Mutating an antibody Fv against a MoaD/ThiS family protein

The target is a MoaD/ThiS family protein from Sphingomonadaceae: MTEVQIELCGRLADQLGRQISAVVPDRGLAVEGLLATLSTTFPPLEVPIASGRIKVCVNDEIVSQDYVVQPQDEVALFPPVSGG

The starting Fv, numbered sequentially along its heavy (H:) and light (L:) chains, is: VH: QVQLVQSGGEVKKPGASVKVSCKASGYTFTDHRISWVRQAPGQGLEWMGWINPNRGNTNYEQKFQGRVTMTTDTSTGTAYMELRSLTSDDTAVYYCARAAAFEGYDFINRTMDVWGQGTTVTVSS VL: DIQLTQSPDSLAVSLGERATINCKSSQSLYQSDIGKNLLAWYQQKPGQPPKLLIYWASTRLSGVPDRFSGSGSGTDFTLTISSLQAEDVAVYYCQQGLRRSKTFGGGTKVDIK

In silico complex, binder last:
Amino acid sequence: MTEVQIELCGRLADQLGRQISAVVPDRGLAVEGLLATLSTTFPPLEVPIASGRIKVCVNDEIVSQDYVVQPQDEVALFPPVSGG
Amino acid sequence: QVQLVQSGGEVKKPGASVKVSCKASGYTFTDHRISWVRQAPGQGLEWMGWINPNRGNTNYEQKFQGRVTMTTDTSTGTAYMELRSLTSDDTAVYYCARAAAFEGYDFINRTMDVWGQGTTVTVSS
Amino acid sequence: DIQLTQSPDSLAVSLGERATINCKSSQSLYQSDIGKNLLAWYQQKPGQPPKLLIYWASTRLSGVPDRFSGSGSGTDFTLTISSLQAEDVAVYYCQQGLRRSKTFGGGTKVDIK
């Protein structure tokens, strides 16, 4: 088990700060499982995760829920980008 | 105010290594990744990879995997790029560049907003 | 990997006239989760490092003159300089940020006619 630093972006950072952490098995954890863990650990993330509004970026690439996060990966969470 | 200042130019022989430094100032060093980009004489830009100073993790372009090592010293705010087993094809200007922060929406522009002045590396016998 | 093809390779434009630079991507750069095209434009003046001008295809970085504009979507993008100034003589590069591996176009040199 390895602690993975998770960057938070936008309004998520306003509520929880720029970084949170989660423990990930050394062989990895699918994004879906990671989001489930974060939903239970951090109450402000529960509704955004349940509604499907959180997007996950791993090593500069937006990834699907099937992607397996490794302990050394750089993970960021963000809400959908509004207007631009 | 935000500034990246690189080490001076170097002349190397084939088979040697070079280590270029990039001193950052004017911002919180650990808030931004540092990318390295090179430019051969008369050629375009080639992205080599980045390092995240917050965790020390790296992401190298496949072409350089196994030959490049990127590191940081957070106490001095300095990034380093070492390229090994040099050939004449490695003659280039090497730039460090600050990647956009993860704060807010800026991380998704995936760009390099502040650049160092460049370091010329010449590989000749 | 995503290939970016710029055209023309070089361009000569009279002072005060419009300069148009094209960048074509081998794959769409539109990211539907964020609603943006992940393409940037850089300017490199002789003897200088590159300077970021535009990100998300059309968003000017703070401090960039409004004569610089970006447009396009998907695979086809354009950088326009509406009234070329002497200080705009440079090579211009597009860069994609969609994939893990960042790639640049081959560059377009802009000179005064």

Every structure and outcome here is a computed prediction, and no binding has been measured.

Step 1. If H:aspartate 31 to glutamate, H:tyrosine 105 to glutamine and L:isoleucine 34 to threonine are adopted, are they worth keeping?

Prediction: No, expected binding declines, and the start remains the working design. Originally H:Asp31 forms a salt bridge with target Arg18, H:Tyr105 lies against target Val81, and L:Ile34 covers Phe78 and Val81 (unprefixed residues are always the target's). The variant cannot be placed reliably, so a mismatch between its more polar side chains and this hydrophobic patch is only a guess.

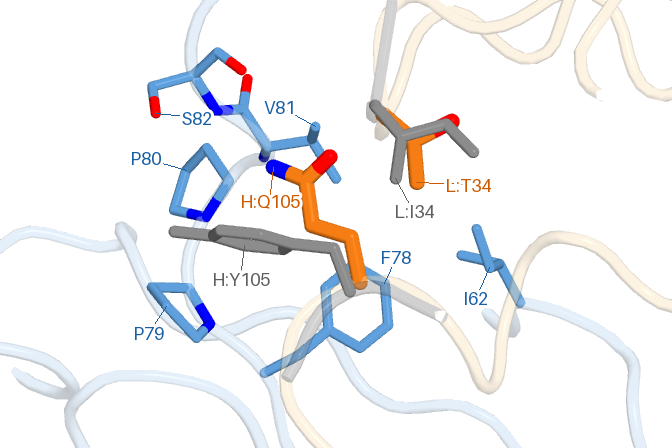
H:tyrosine 105 to glutamine and L:isoleucine 34 to threonine, overlaid on the earlier pose near Phe78 and Val81, with old side chains gray, new ones orange and target residues blue. Dashes in these pictures mark polar contacts in a single prediction; some don't hold up in repeat predictions, and the text doesn't count them.

Step 2. Is the variant with H:asparagine 109 to arginine and L:arginine 100 to serine predicted to bind more strongly than the working design?

Prediction: Yes, more strongly, and both mutations carry forward. L:Arg100 only grazes Asn59 and Glu61, whereas serine sits against Asp60 and hydrogen bonds to Glu61 through its own backbone. Neighbouring L:Arg99 gains a salt bridge to Glu61, suggesting that the smaller residue lets the loop settle closer. H:109 makes no stable contact either way, and H:Arg55 loses Gln5 and Asp73.

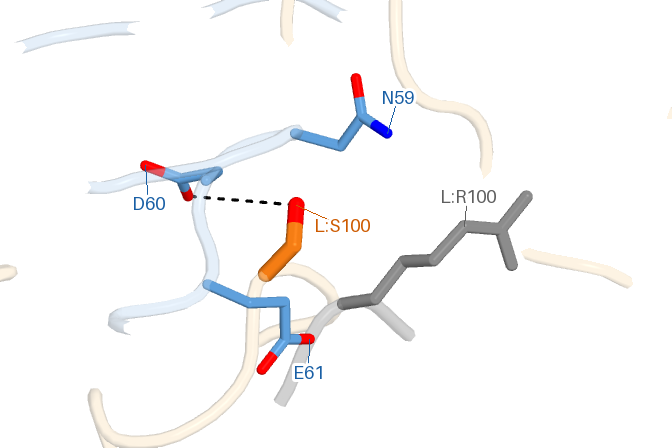
L:arginine 100 to serine, beside Asn59, Asp60 and Glu61.

Step 3. What happens to modelled affinity with H:threonine 30 to tyrosine, H:asparagine 57 to tyrosine and H:phenylalanine 107 to isoleucine?

Prediction: Affinity falls, so the mutations are dropped. In CDR-H3, H:Phe107 spans Cys9, Cys57 and Phe78, while isoleucine reaches only Cys9. The tyrosines give up hydrogen bonds to Arg18 and Glu74, with H:Tyr30 brushing Gln19 and H:Tyr57 resting on Gln72 and Glu74. Either kind of loss could be responsible.

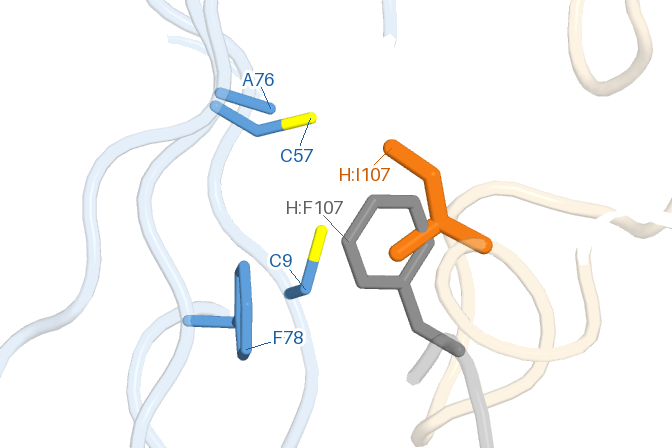
H:phenylalanine 107 to isoleucine, near Cys9, Cys57 and Phe78.

Step 4. Are H:asparagine 57 to glycine, L:arginine 99 to lysine and L:serine 100 to histidine worth adopting?

Prediction: No, computed binding declines, and the working design stands. The replaced residues supply a hydrogen bond to Glu74, a salt bridge to Glu61 and a close fit against Asp60 and Glu61. The variant's pose is too uncertain to show which survive.

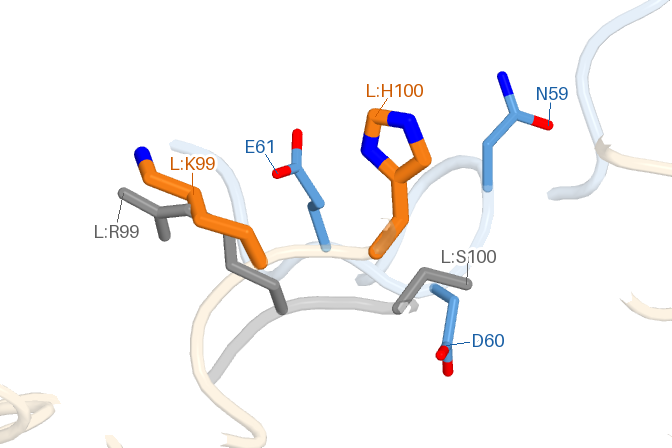
L:arginine 99 to lysine and L:serine 100 to histidine, near Asp60 and Glu61.

Step 5. Is the L:glycine 97 to leucine variant expected to be a stronger binder than the working design?

Prediction: Yes, stronger, and leucine is kept. This CDR-L3 position goes from no stable contact to a glancing one with Asp60, so the benefit is probably indirect, perhaps from steadying the loop. Elsewhere, L:Arg99 now packs against Glu61, L:Asp33 forms a backbone hydrogen bond with Val81, and H:Arg55 regains the Asp73 backbone.

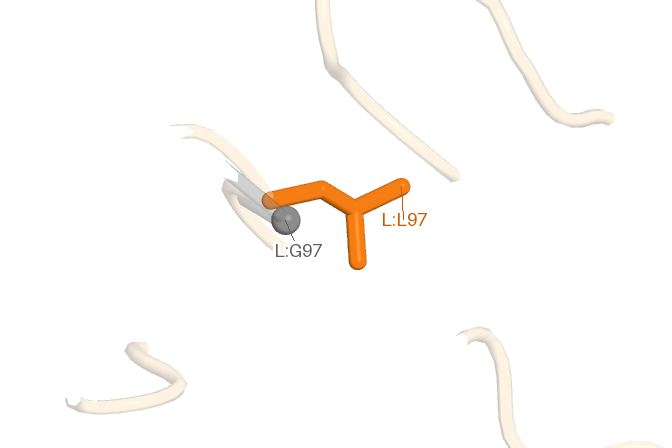
L:glycine 97 to leucine, with the old binder overlaid on the new pose and no target residue close enough to draw.

Step 6. How does predicted affinity respond to H:phenylalanine 102 to isoleucine, H:isoleucine 108 to proline and L:glutamine 31 to glutamate?

Prediction: Affinity rises, and all three join the working design. H:Ile102 packs against Glu7, which phenylalanine only skims. H:Pro108 reaches Cys9, where isoleucine by now has no stable contact, and its rigid, nonpolar ring may suit that hydrophobic surface. L:31 stays on Ile62, L:Asp33 gains Phe78 and Pro80, and H:Tyr105 leaves Val81. No single mutation can be credited.

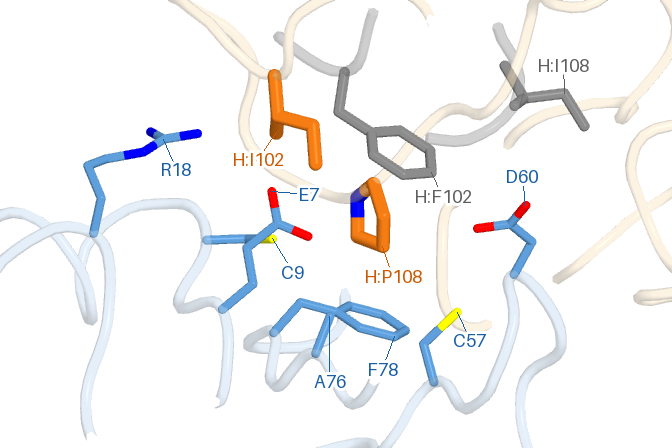
H:phenylalanine 102 to isoleucine and H:isoleucine 108 to proline, near Glu7, Cys9 and Phe78.

Step 7. Would H:asparagine 59 to tyrosine, H:alanine 101 to leucine and H:threonine 111 to histidine be worth keeping?

Prediction: Yes, modelled binding improves, and all are retained. H:Tyr59 turns a faint contact with target Asn59 into real packing, plausibly through its broad ring. H:Leu101 newly brushes Glu7 and Arg18, while H:111 still has no stable partner. CDR-H3 seems to resettle: H:Tyr105 gains Gly10 and Arg18 and H:Phe107 gains Val81, although H:Ile102 loses its packing on Glu7.

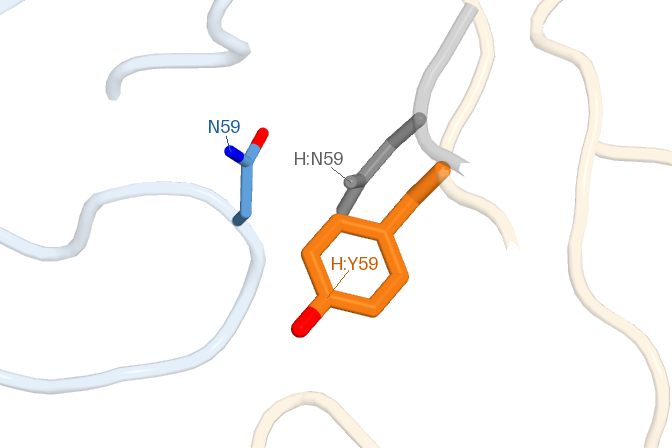
H:asparagine 59 to tyrosine, beside target Asn59.

Step 8. Do H:arginine 55 to leucine and L:serine 100 to arginine give a stronger predicted binder?

Prediction: No, a much weaker one, and neither is kept. H:Arg55 hydrogen bonds to the backbone of Pro71 and Asp73, which a leucine side chain cannot do; it lies against Gln5, Gln19 and Glu74 instead. L:Arg100 gains a salt bridge to Glu61 and a hydrogen bond to Tyr67, but loses serine's hydrogen bonds to Asn59 and Glu61. The new contacts apparently fail to compensate.

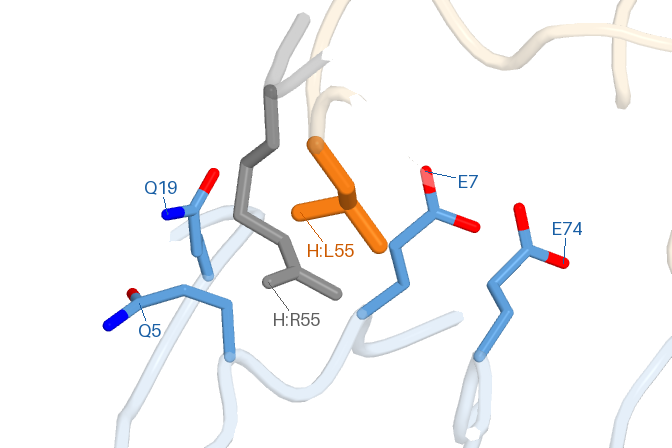
H:arginine 55 to leucine, near Gln5, Gln19 and Glu74, with the old binder overlaid on the new pose.

Step 9. What happens to computed affinity with H:asparagine 54 to lysine, H:arginine 55 to serine and H:tyrosine 59 to asparagine?

Prediction: Affinity falls sharply, and these CDR-H2 mutations are discarded. H:Lys54 makes fuller contact with Gln19, but H:Ser55 trades arginine's bonds to the target backbone for one to Glu74, and H:Asn59 scarcely reaches target Asn59. Two large losses now share the removal of H:Arg55, which suggests it matters, though neither isolates it.

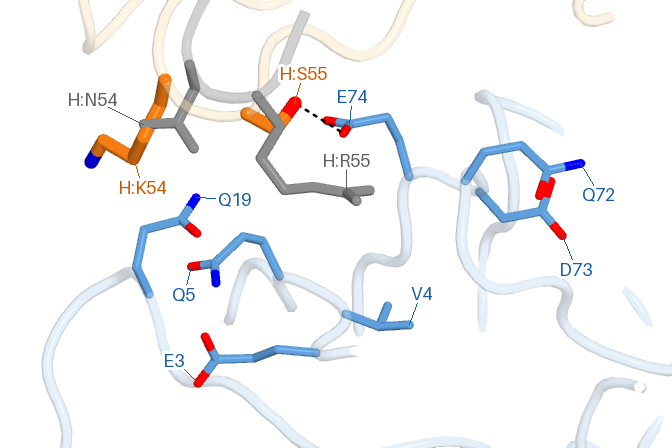
H:asparagine 54 to lysine and H:arginine 55 to serine, near Gln19, Asp73 and Glu74.

Step 10. If H:leucine 101 to asparagine and H:phenylalanine 107 to serine are introduced, should they stay?

Prediction: No, expected binding declines steeply. H:Leu101 lightly touches Glu7 and Arg18 and H:Phe107 rests on Val81, but neither replacement holds a contact. H:Tyr105 also loses Gly10 and Arg18, and H:Pro108 loses Cys57, so hydrophobic bulk here may support the whole loop.

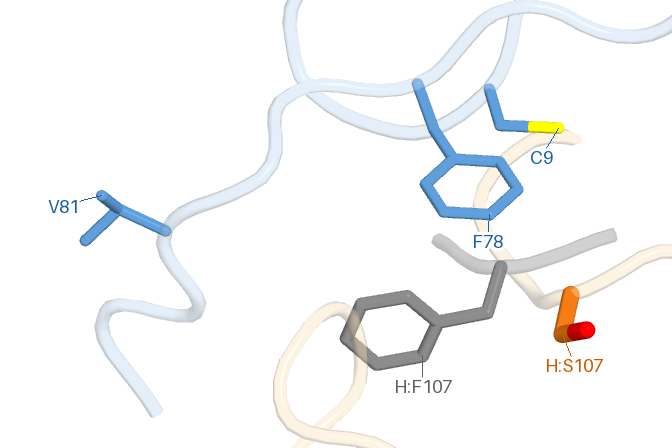
H:phenylalanine 107 to serine, near Cys9, Phe78 and Val81.

Step 11. Is the variant with H:tryptophan 50 to tyrosine, H:tyrosine 105 to glycine and H:arginine 110 to asparagine modelled as a stronger binder?

Prediction: No, far weaker, and it is set aside. H:Trp50 lies across Asn59 and Glu74, whereas tyrosine meets Asp60 and hydrogen bonds to Glu74. H:Gly105 keeps the backbone bond to Gly10 but has no side chain to lay against Arg18. Neutral H:Asn110 forfeits the Glu7 salt bridge, and H:Arg55 loses its hydrogen bonds too. These losses probably add up.

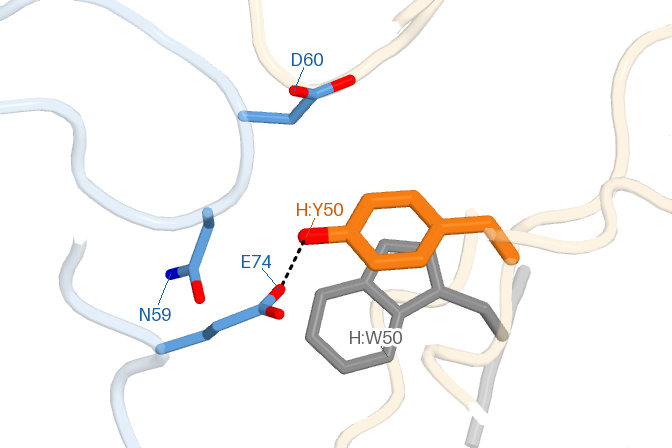
H:tryptophan 50 to tyrosine, near Asn59, Asp60 and Glu74.

Step 12. What do H:asparagine 52 to phenylalanine, H:phenylalanine 107 to tyrosine and H:proline 108 to threonine do to predicted affinity?

Prediction: Affinity falls greatly, leaving the working design unchanged. H:Asn52 hydrogen bonds to Glu74, H:Phe107 touches Val81, and H:Pro108 by now nestles among Cys9, Cys57, Ala76 and Phe78. Putting a nonpolar ring beside an acid and hydroxyls beside a hydrophobic patch looks unfavorable, but there is no trustworthy pose to confirm this.

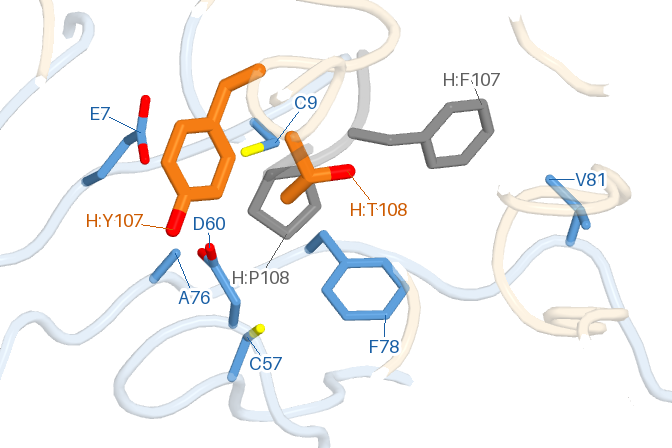
H:phenylalanine 107 to tyrosine and H:proline 108 to threonine, overlaid on the earlier pose near Cys9, Phe78 and Val81.

Step 13. Is L:isoleucine 34 to phenylalanine worth adopting?

Prediction: No, computed binding declines severely, so isoleucine stays. Phenylalanine keeps this CDR-L1 position's contact with Phe78 and adds Ile62. However, H:Phe107 loses Val81, and H:Tyr105 loses Gly10 and Arg18. This lone mutation accounts for the decline, perhaps because its larger ring crowds CDR-H3 out of place.

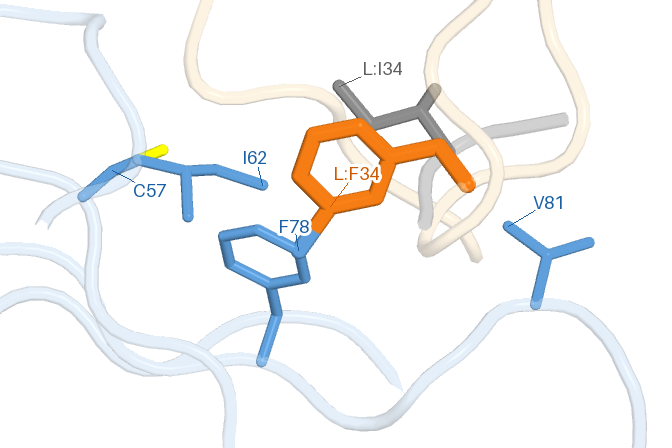
L:isoleucine 34 to phenylalanine, near Ile62, Phe78 and Val81.

Step 14. Are H:tyrosine 105 to tryptophan, L:glutamate 31 to arginine and L:arginine 99 to tyrosine expected to make a stronger binder?

Prediction: No, a far weaker one, and none carries forward. H:Trp105 touches Gly10 but lacks tyrosine's backbone bond there and its contact with Arg18. L:Tyr99 still meets Glu61 but cannot form the salt bridge, while L:31 remains on Ile62. H:Arg55 again loses its hydrogen bonds, so lost polar pairing is a likely cause.

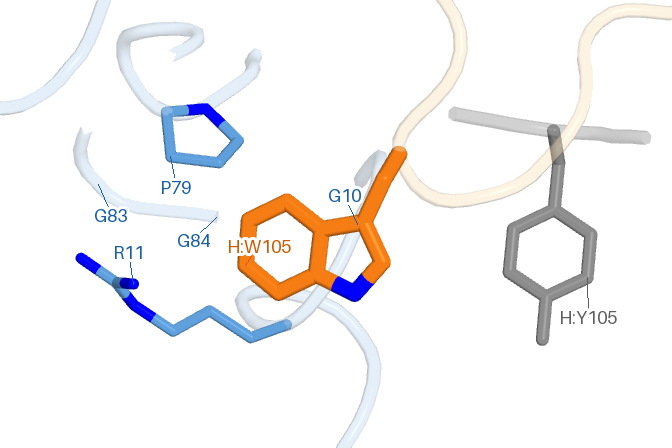
H:tyrosine 105 to tryptophan, near Gly10 and Arg11, with the old binder overlaid on the new pose.

Step 15. What happens to modelled affinity when H:tyrosine 59 to proline is introduced?

Prediction: Affinity falls, and tyrosine is retained. Proline hardly reaches target Asn59, and H:Trp50 shifts from Glu74 to Asp60. Asparagine at H:59 also falls short of that residue, which suggests that tyrosine's reach is useful. Proline may additionally strain the backbone.

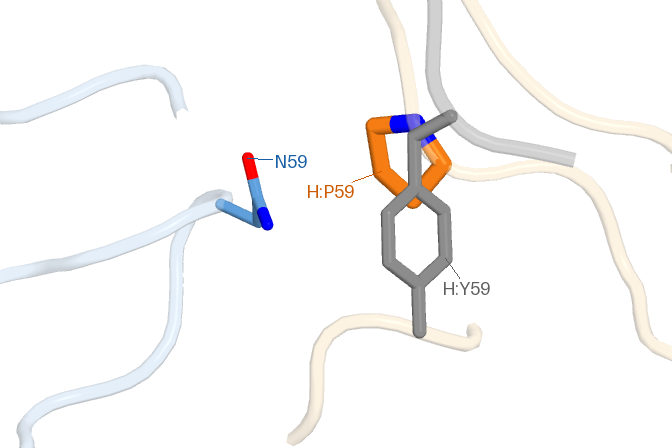
H:tyrosine 59 to proline, beside target Asn59.

The best design is the one reached in step 7, carrying the mutations of steps 2, 5, 6 and 7, and it is predicted to bind far better than the start.

Its sequence is: VH: QVQLVQSGGEVKKPGASVKVSCKASGYTFTDHRISWVRQAPGQGLEWMGWINPNRGNTYYEQKFQGRVTMTTDTSTGTAYMELRSLTSDDTAVYYCARAALIEGYDFPRRHMDVWGQGTTVTVSS VL: DIQLTQSPDSLAVSLGERATINCKSSQSLYESDIGKNLLAWYQQKPGQPPKLLIYWASTRLSGVPDRFSGSGSGTDFTLTISSLQAEDVAVYYCQQLLRSSKTFGGGTKVDIK

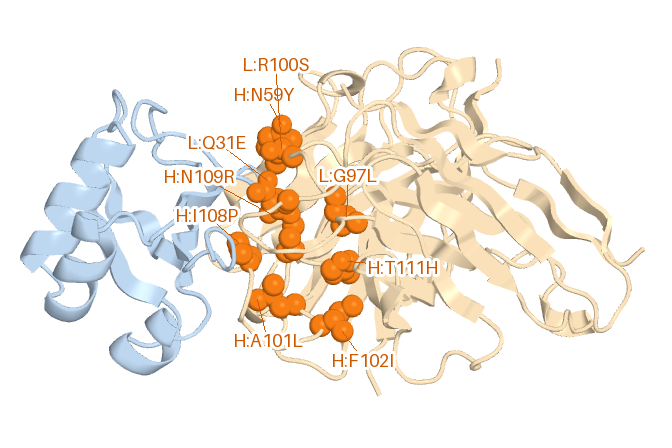
The whole final complex, with the target pale blue, the binder pale orange and side chains that differ from the start as orange spheres.

The predictions favor a binder that meets the target's acidic residues with positive charges: H:Arg33 at Asp60 and Glu74, L:Lys102 at Asp60, L:Arg99 at Glu61 and H:Arg110 at Glu7. L:Asp33 supplies the opposite pairing with Lys55. Hydrogen bond donors of suitable length complete the polar network, with long H:Arg55 and H:Arg109 reaching the target backbone, and short H:Asn52, H:Asn57 and L:Ser100 working at close range.

On the hydrophobic surface around Cys9, Cys57, Phe78 and Val81, they favor compact nonpolar residues at H:Pro108 and L:Ile34, beside aromatic H:Phe107. The rings of H:Trp50, H:Tyr59 and H:Tyr105 cover nearby polar residues, and L:Leu97 appears to help indirectly.

Single mutations argue most clearly against phenylalanine at L:34 and proline at H:59. Grouped mutations suggest also avoiding the removal of H:Arg55, polar replacements at H:107 and H:108, and loss of the charges at L:99 and H:110. In these predictions, a new contact is seldom worth having if it displaces the ones around it.